Researcher: A phenylalanine on a strand of HypC, a bacterial hydrogenase maturation factor, sits in the middle of the site this nanobody covers.

The target sequence is MCLAIPGKIVEFEEKNGIRIGKVDFGGVTRQVFLDFVPEARVDDFVLVHVGFAISRLDEAEAERTYRALESMGVLDEEPGGGPGPEPDPTR

The starting nanobody is QLQLVESGGGLVQAGGSMRLSCAASGFTFGSVIGWHRQAPGKQRELVAKIAGNGPTVDDSVKGRFTISRDNTKNTVYLQMNSLKVEDTAVYYCAAAVIPGTKTEFYWGQGTQVTVSS

Backbone model:
Amino acid sequence: MCLAIPGKIVEFEEKNGIRIGKVDFGGVTRQVFLDFVPEARVDDFVLVHVGFAISRLDEAEAERTYRALESMGVLDEEPGGGPGPEPDPTR
Amino acid sequence: QLQLVESGGGLVQAGGSMRLSCAASGFTFGSVIGWHRQAPGKQRELVAKIAGNGPTVDDSVKGRFTISRDNTKNTVYLQMNSLKVEDTAVYYCAAAVIPGTKTEFYWGQGTQVTVSS
């Protein structure tokens, strides 16, 4: 099961036509593709799935989503190693 | 090693069609693959990109160009219809991935598309 995790955009850049945000997930940051959420800006909250922001959240929505994930006991299942929707094309 | 190999370019008359292929070995989920072009004397510009199953094309080619992906062949296609002389450029396949916490870009060597009037 792949999770969608809320985070806050702390930096934004556009490089080679790709919109990229640095997203803070409660002290852990990583870059995320923002192309599906063209209205997103620094300080916005976004829901992130498999390296992509999939929706923008206001602060109340982000908090509700976080609490829901907490109540289900799943917040520590998304760190970097989860399977994605696409096959591994190799090394 | 991650690799992008373009094919399908060449000479075509205005109004014609051409399909470019990008074999994208070593790329997996969480990637954005796309086509860029660079005309003589101009900056390289994004033409189309695809992430998961969602294509996006630049407004200048909307309705004429279509990007698609064949996951069984790890290949991304750019179908170019109703070609114009101003579409003449070197077309590059590119991929953006985030293997850890930072984005990495990979580029093919490019394929020439020449549209004659």

How do they meet?

Modeller: That residue is target Phe33, numbering sequentially along each chain rather than by an antibody scheme. Binder Val32 in CDR1 surrounds it together with Ala96, Ile98 and Thr103 in CDR3, while CDR2 reaches target Asp35, Phe36 and Phe52. All structures and effects here are computed predictions, with no binding measured.

Researcher: Binder Gly100 in CDR3 only brushes target Arg30. If we make G100D, do we lose predicted affinity?

Modeller: No, predicted affinity is kept. The aspartate finds no lasting partner, which may explain why its charge adds nothing. The starting design remains the current lead.

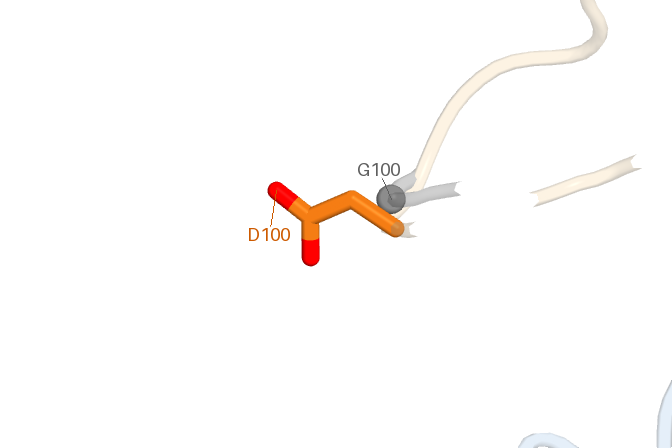
G100D, with the old side chain gray and the new one orange; target residues, blue in close-ups, are too distant to appear here. Dashes in these pictures mark polar contacts in a single prediction; some don't hold up in repeat predictions, and the text doesn't count them.

Researcher: Binder Lys49 in CDR2 forms a salt bridge with target Asp35 and a hydrogen bond to the target's Gly17 backbone. Would K49H be preferred over the current lead?

Modeller: No, the lead is predicted to bind far better, and the mutant has no reliable pose. Histidine is shorter and mostly uncharged, so it probably cannot maintain both links.

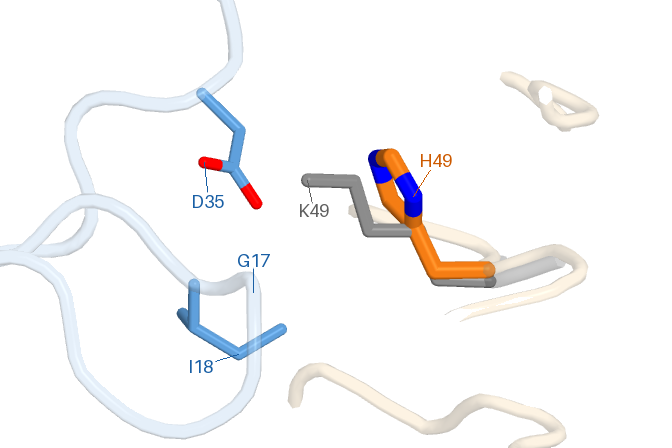
K49H laid onto the earlier pose, with target Gly17, Ile18 and Asp35.

Researcher: Binder Gly52 in CDR2 has no steady contact, and Lys102 in CDR3 grazes target Gln31. True or false: G52L+K102E changes predicted binding very little.

Modeller: False; predicted binding improves, and this becomes the current lead. Leu52 rests against target Phe36 and Phe52, while Glu102 still only grazes Gln31. The pose shifts: binder Asn53 gains a hydrogen bond to the target's Asp35 backbone, Ala51 leaves Phe36, and Lys49 loses its packing against Asp35 but keeps the salt bridge. Covering aromatic rings with leucine plausibly helps, though neither replacement appears alone.

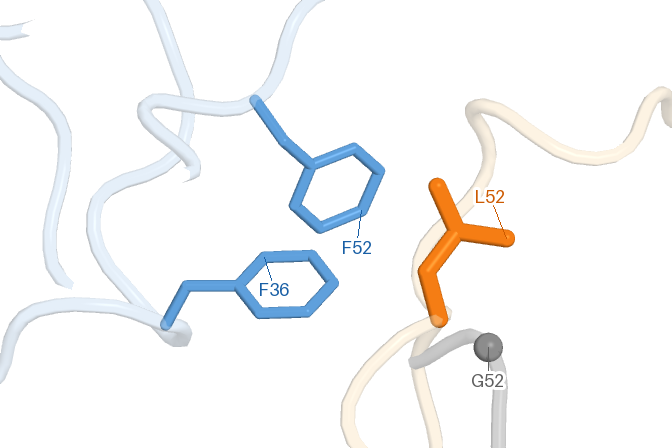
G52L with target Phe36 and Phe52, the old binder laid onto the new pose.

Researcher: Binder Gly30 in CDR1 lightly touches target Phe33, Val50 and Phe52, and Lys49 still holds target Gly17 and Asp35. How would you rate G30M+K49F?

Modeller: Very harmful to predicted binding, most likely. No convincing complex emerges. Phenylalanine can supply neither of the lysine's polar bonds, which fits the histidine result, but the methionine may contribute too.

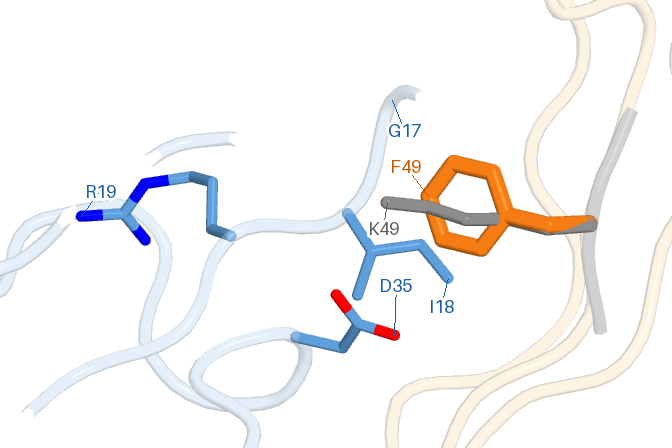
K49F laid onto the earlier pose, with target Gly17, Ile18, Arg19 and Asp35.

Researcher: Binder Val32 contacts target Ile18, Phe33 and Phe52, Leu52 covers target Phe36 and Phe52, and Ala96 meets Phe33. Does V32D+L52I+A96P cost predicted affinity?

Modeller: Yes, predicted affinity falls sharply, and the placement becomes uncertain. Burying aspartate among hydrophobic residues is a likely cost, although proline's backbone constraint and isoleucine's different branching could also matter.

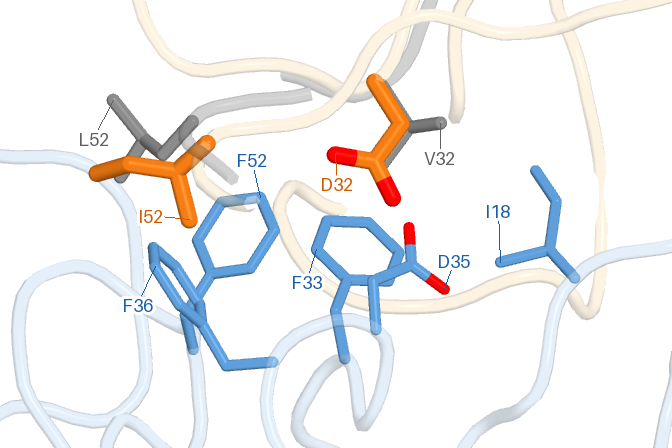
L52I and V32D laid onto the earlier pose, with target Ile18, Phe33, Phe36 and Phe52.

Researcher: Binder Gly30 skims target Phe33, Val50 and Phe52, while Ala96 sits directly against Phe33. Would G30V+A96V be preferred?

Modeller: No, the current lead is expected to bind far better. The mutant cannot be placed with confidence. Branched side chains may crowd the target's Phe33, from either position or both.

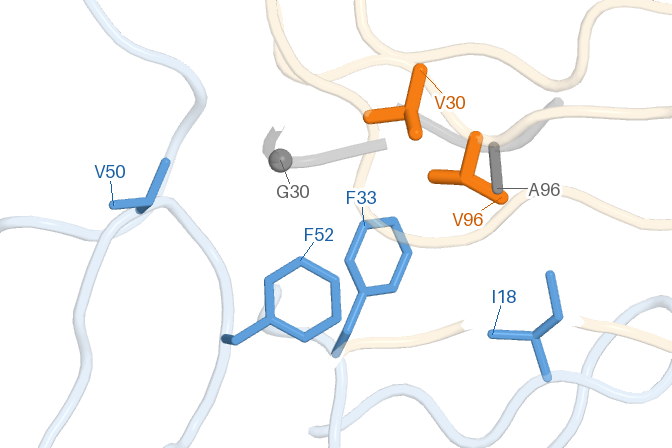
A96V and G30V laid onto the earlier pose, with target Ile18, Phe33, Val50 and Phe52.

Researcher: In CDR3, Ile98 lies across target Gln31, Val32 and Phe33, and Gly100 brushes target Arg30. Binder Thr101 leans on Arg30 and shares a backbone hydrogen bond with Gln31. True or false: I98Y+G100Y+T101S makes little difference.

Modeller: False; modelled binding deteriorates greatly, leaving no trustworthy pose. The tyrosines may be too bulky for a loop lying along the target strand, but their effects cannot be separated from the serine's.

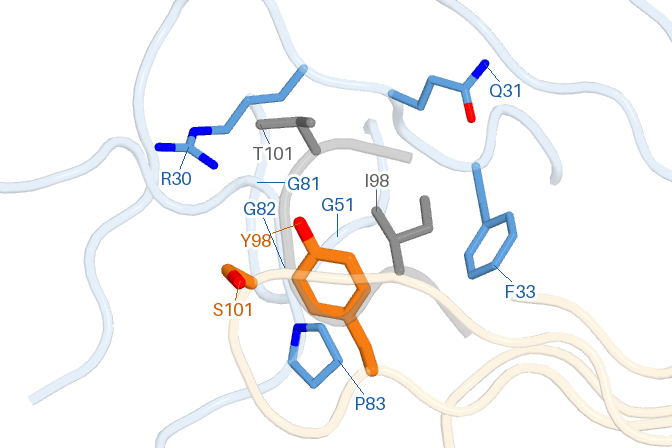
I98Y and T101S laid onto the earlier pose, with target Arg30, Gln31 and Phe33.

Researcher: Rate A96I+P99M+T101Y. Binder Ala96 meets target Phe33, Pro99 scarcely reaches target Pro83, and Thr101 engages target Arg30 and Gln31.

Modeller: Most likely very harmful, according to the prediction, with no clear binding arrangement. Enlarging Ala96 could again crowd the ring, while removing proline and adding tyrosine could reshape CDR3.

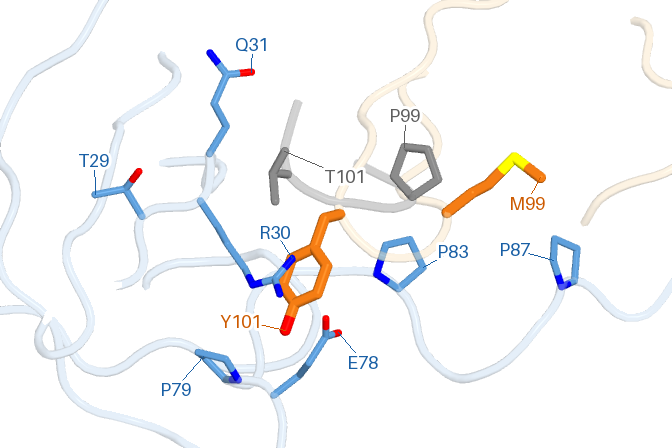
T101Y and P99M laid onto the earlier pose, with target Arg30, Gln31 and Pro83.

Researcher: Binder Ala51 touches target Phe52, Gly100 skims target Arg30, and Phe105 lies against target Lys15, Asn16 and Ile18. Do we lose predicted affinity with A51K+G100Q+F105Y?

Modeller: Yes, the predicted loss is large, and the pose is unresolved. Lysine brings length and charge to a hydrophobic contact, which seems unfavorable, though the other replacements may share responsibility.

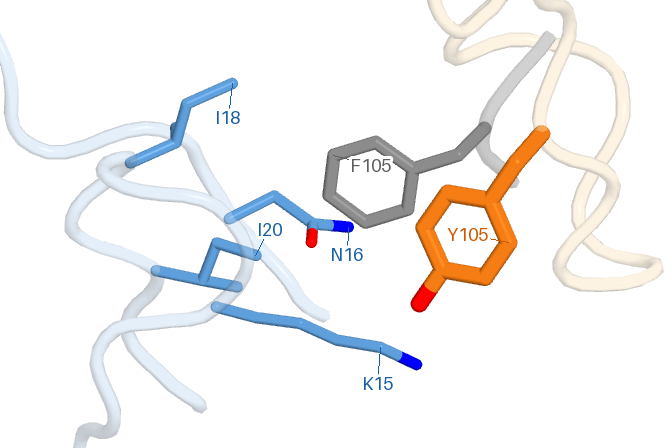
F105Y laid onto the earlier pose, with target Lys15, Asn16, Ile18 and Ile20.

Researcher: Binder Thr28 grazes target Pro83, and binder Val32 sits among target Ile18, Phe33 and Phe52. Binder Asn53 contacts target Asp35 and Phe36, bonding to the former's backbone. Would T28I+V32P+N53T be preferred?

Modeller: No, the current lead binds far better in the prediction. Without a dependable pose, I can only suggest that proline distorts CDR1 or that threonine cannot reproduce the asparagine's bond.

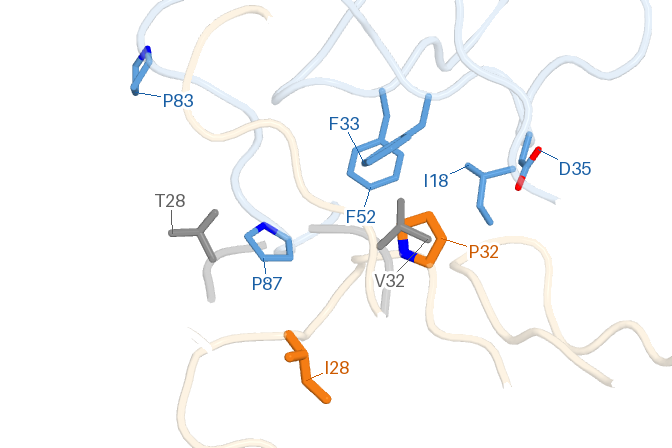
V32P and T28I with target Ile18, Phe33, Phe52 and Pro83.

Researcher: Take binder Val32 alone, with those same hydrophobic neighbors. True or false: V32Y changes predicted binding very little.

Modeller: False; predicted binding deteriorates severely, and no pose is credible. This isolates the position: the space that suits valine is probably too tight for a tyrosine ring.

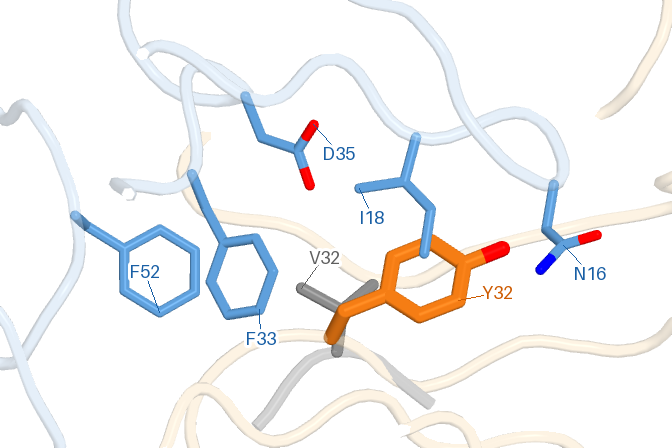
V32Y laid onto the earlier pose, with target Ile18, Phe33 and Phe52.

Researcher: Binder Asn53 engages target Asp35 and Phe36, and Ile98 spans target Gln31 through Phe33. How does N53V+I98P rate?

Modeller: Very harmful to expected binding, most likely, with the docking left in doubt. Valine has no side-chain group for hydrogen bonding, and proline shortens the hydrophobic reach while restricting the backbone. Either could explain it.

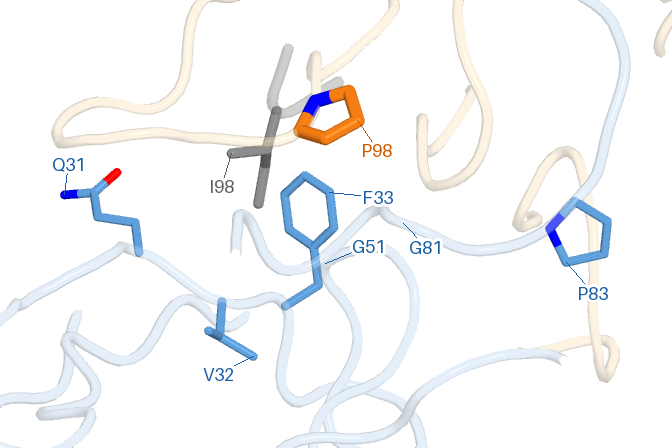
I98P with target Gln31, Val32 and Phe33.

Researcher: Binder Glu102 hardly touches target Gln31, while binder Val32 nestles against target Ile18, Phe33 and Phe52. If we make V32Y+E102Q, does predicted affinity drop?

Modeller: Yes, it is predicted to drop steeply, again without a settled pose. V32Y does that alone, and neutralizing binder position 102 offers no rescue.

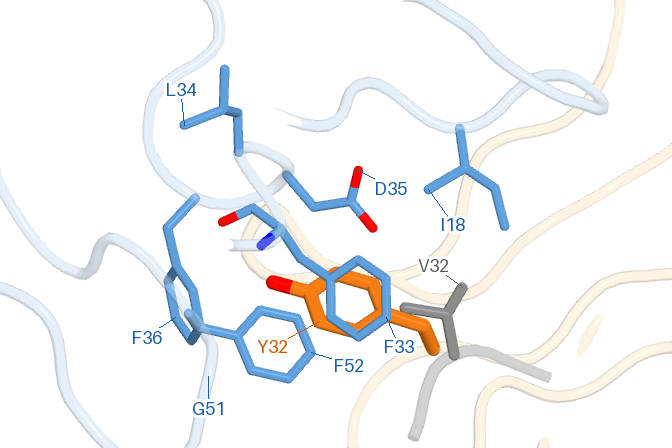
V32Y laid onto the earlier pose, with target Ile18, Phe33, Asp35 and Phe52.

Researcher: Binder Val97 brushes target Phe33, Ile98 covers target Gln31 through Phe33, and Thr101 meets target Arg30 and Gln31. Would V97I+I98T+T101N be preferred?

Modeller: No, computed binding strongly favors the current lead, and the mutant's placement is unreliable. A smaller, polar residue at 98 probably covers the strand poorly, though it is not isolated here.

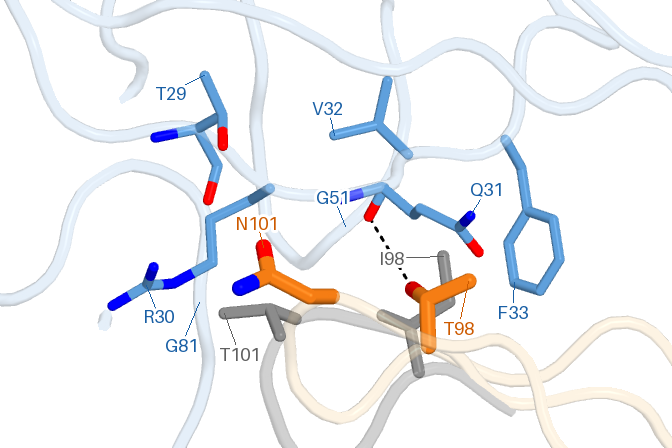
I98T and T101N with target Arg30, Gln31, Val32 and Phe33.

Researcher: True or false: I98V alone, trimming the side chain that lies on target Gln31, Val32 and Phe33, has little effect.

Modeller: False; predicted binding deteriorates, though less drastically. Val98 touches target Arg30, Gln31 and Phe33 but misses target Val32, and binder Thr101 loses its packing against Arg30. Isoleucine's extra carbon seems to help seat the loop.

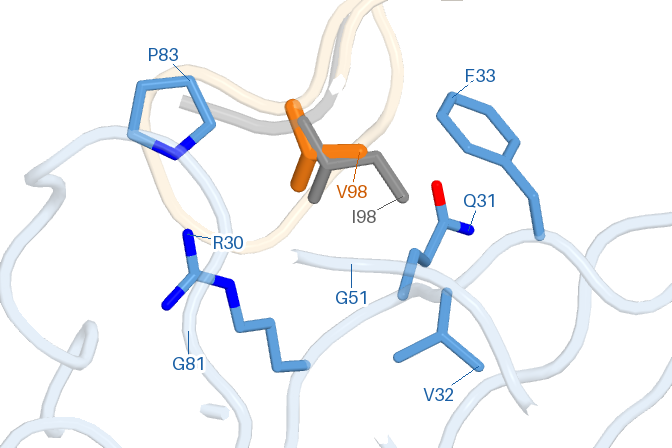
I98V with target Arg30, Gln31, Val32 and Phe33.

Researcher: Binder Thr103 rests on target Ile20 and Phe33 and hydrogen-bonds to target Gln31 through both side chain and backbone. Rate T103V.

Modeller: Beneficial to predicted binding, most likely, and it joins the current lead. Val103 gives up the side-chain bond, keeps the backbone bond, and fits against Ile20, Gln31 and Phe33. Binder Glu102 now presses on Gln31, while Ile98 loses that contact. Swapping hydroxyl for methyl preserves the shape and probably suits these hydrophobic neighbors better.

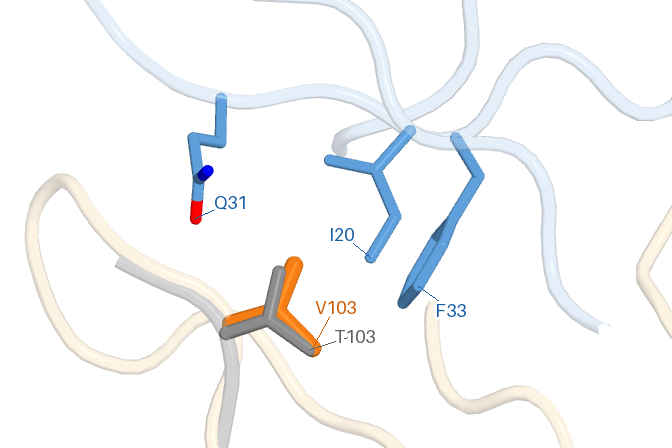
T103V with target Ile20, Gln31 and Phe33.

Researcher: In the current lead, CDR1 residues Thr28 and Phe29 have no persistent target contact. Do we lose predicted affinity with T28I+F29A?

Modeller: Yes, predicted affinity falls. Neither new residue engages the target, so direct contacts do not explain it. CDR2 changes, however: Leu52 leaves target Phe36 and Asn53 leaves target Asp35, while Ala51 and Lys49 regain packing on those residues, respectively. An indirect effect through loop shape is possible.

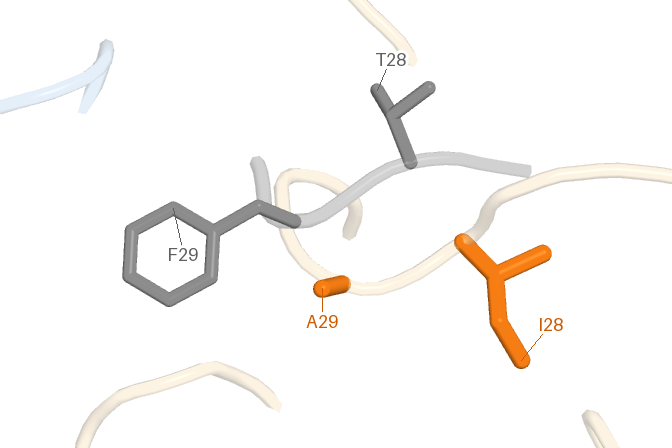
T28I and F29A, the old binder laid onto the new pose, with no target residue near enough to draw.

Researcher: Binder Gly30 skims target Phe33, Val50 and Phe52, and Gly54 in CDR2 has no stable contact. Thr101 leans on target Arg30 and pairs with the Gln31 backbone. Would G30N+G54L+T101G be preferred?

Modeller: Yes, it is predicted to bind better and becomes the current lead. Asn30 touches target Val50 and hydrogen-bonds to its backbone. Leu54 covers target Asp35 and Phe36 as binder Asn53 loses its contacts there. Gly101 gives up Arg30 but retains the backbone bond. The new contacts plausibly outweigh those lost, although no single replacement can take the credit.

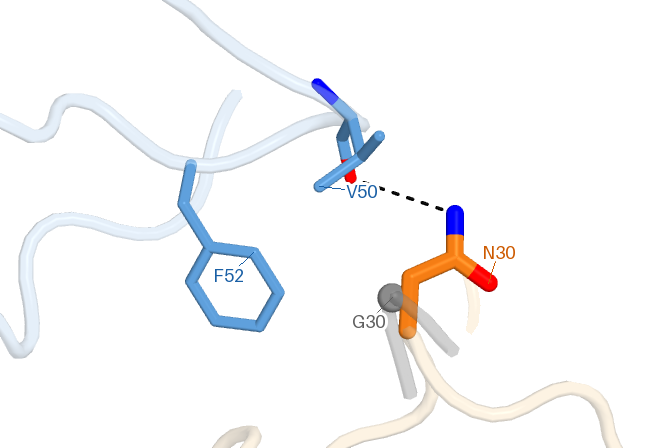
G30N with target Val50 and Phe52.

Researcher: Which design is best overall?

Modeller: That one, carrying G30N+G52L+G54L+T101G+K102E+T103V. It is predicted to bind far better than the start, with moderate confidence in the interface.

Its sequence is QLQLVESGGGLVQAGGSMRLSCAASGFTFNSVIGWHRQAPGKQRELVAKIALNLPTVDDSVKGRFTISRDNTKNTVYLQMNSLKVEDTAVYYCAAAVIPGGEVEFYWGQGTQVTVSS

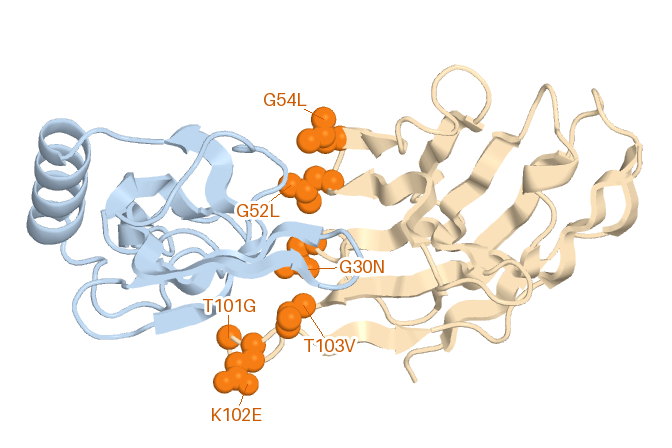
The final complex, with the target pale blue, the binder pale orange and side chains that differ from the start as orange spheres.

Researcher: What does this target want from a binder?

Modeller: The predictions favor a closely fitted hydrophobic surround for target Phe33: valine at binder 32, alanine at 96, isoleucine at 98 and valine at 103. They favor binder Lys49 linking target Gly17 and Asp35, and CDR3 backbone bonds to target Gln31, for which position 101 needs no side chain. Binder Phe105 covers target Lys15, Asn16 and Ile18. Leucines at binder 52 and 54 over target Phe36, and asparagine at 30 beside target Val50, also look favorable, though that evidence, like the case for Ala96, comes from combined replacements.

The predictions argue against tyrosine at binder 32, shortening Ile98 and putting a ring in place of Lys49. Less directly, they discourage charge or proline at 32, bulk at 96, and assuming that CDR1 residues without contacts are free to change.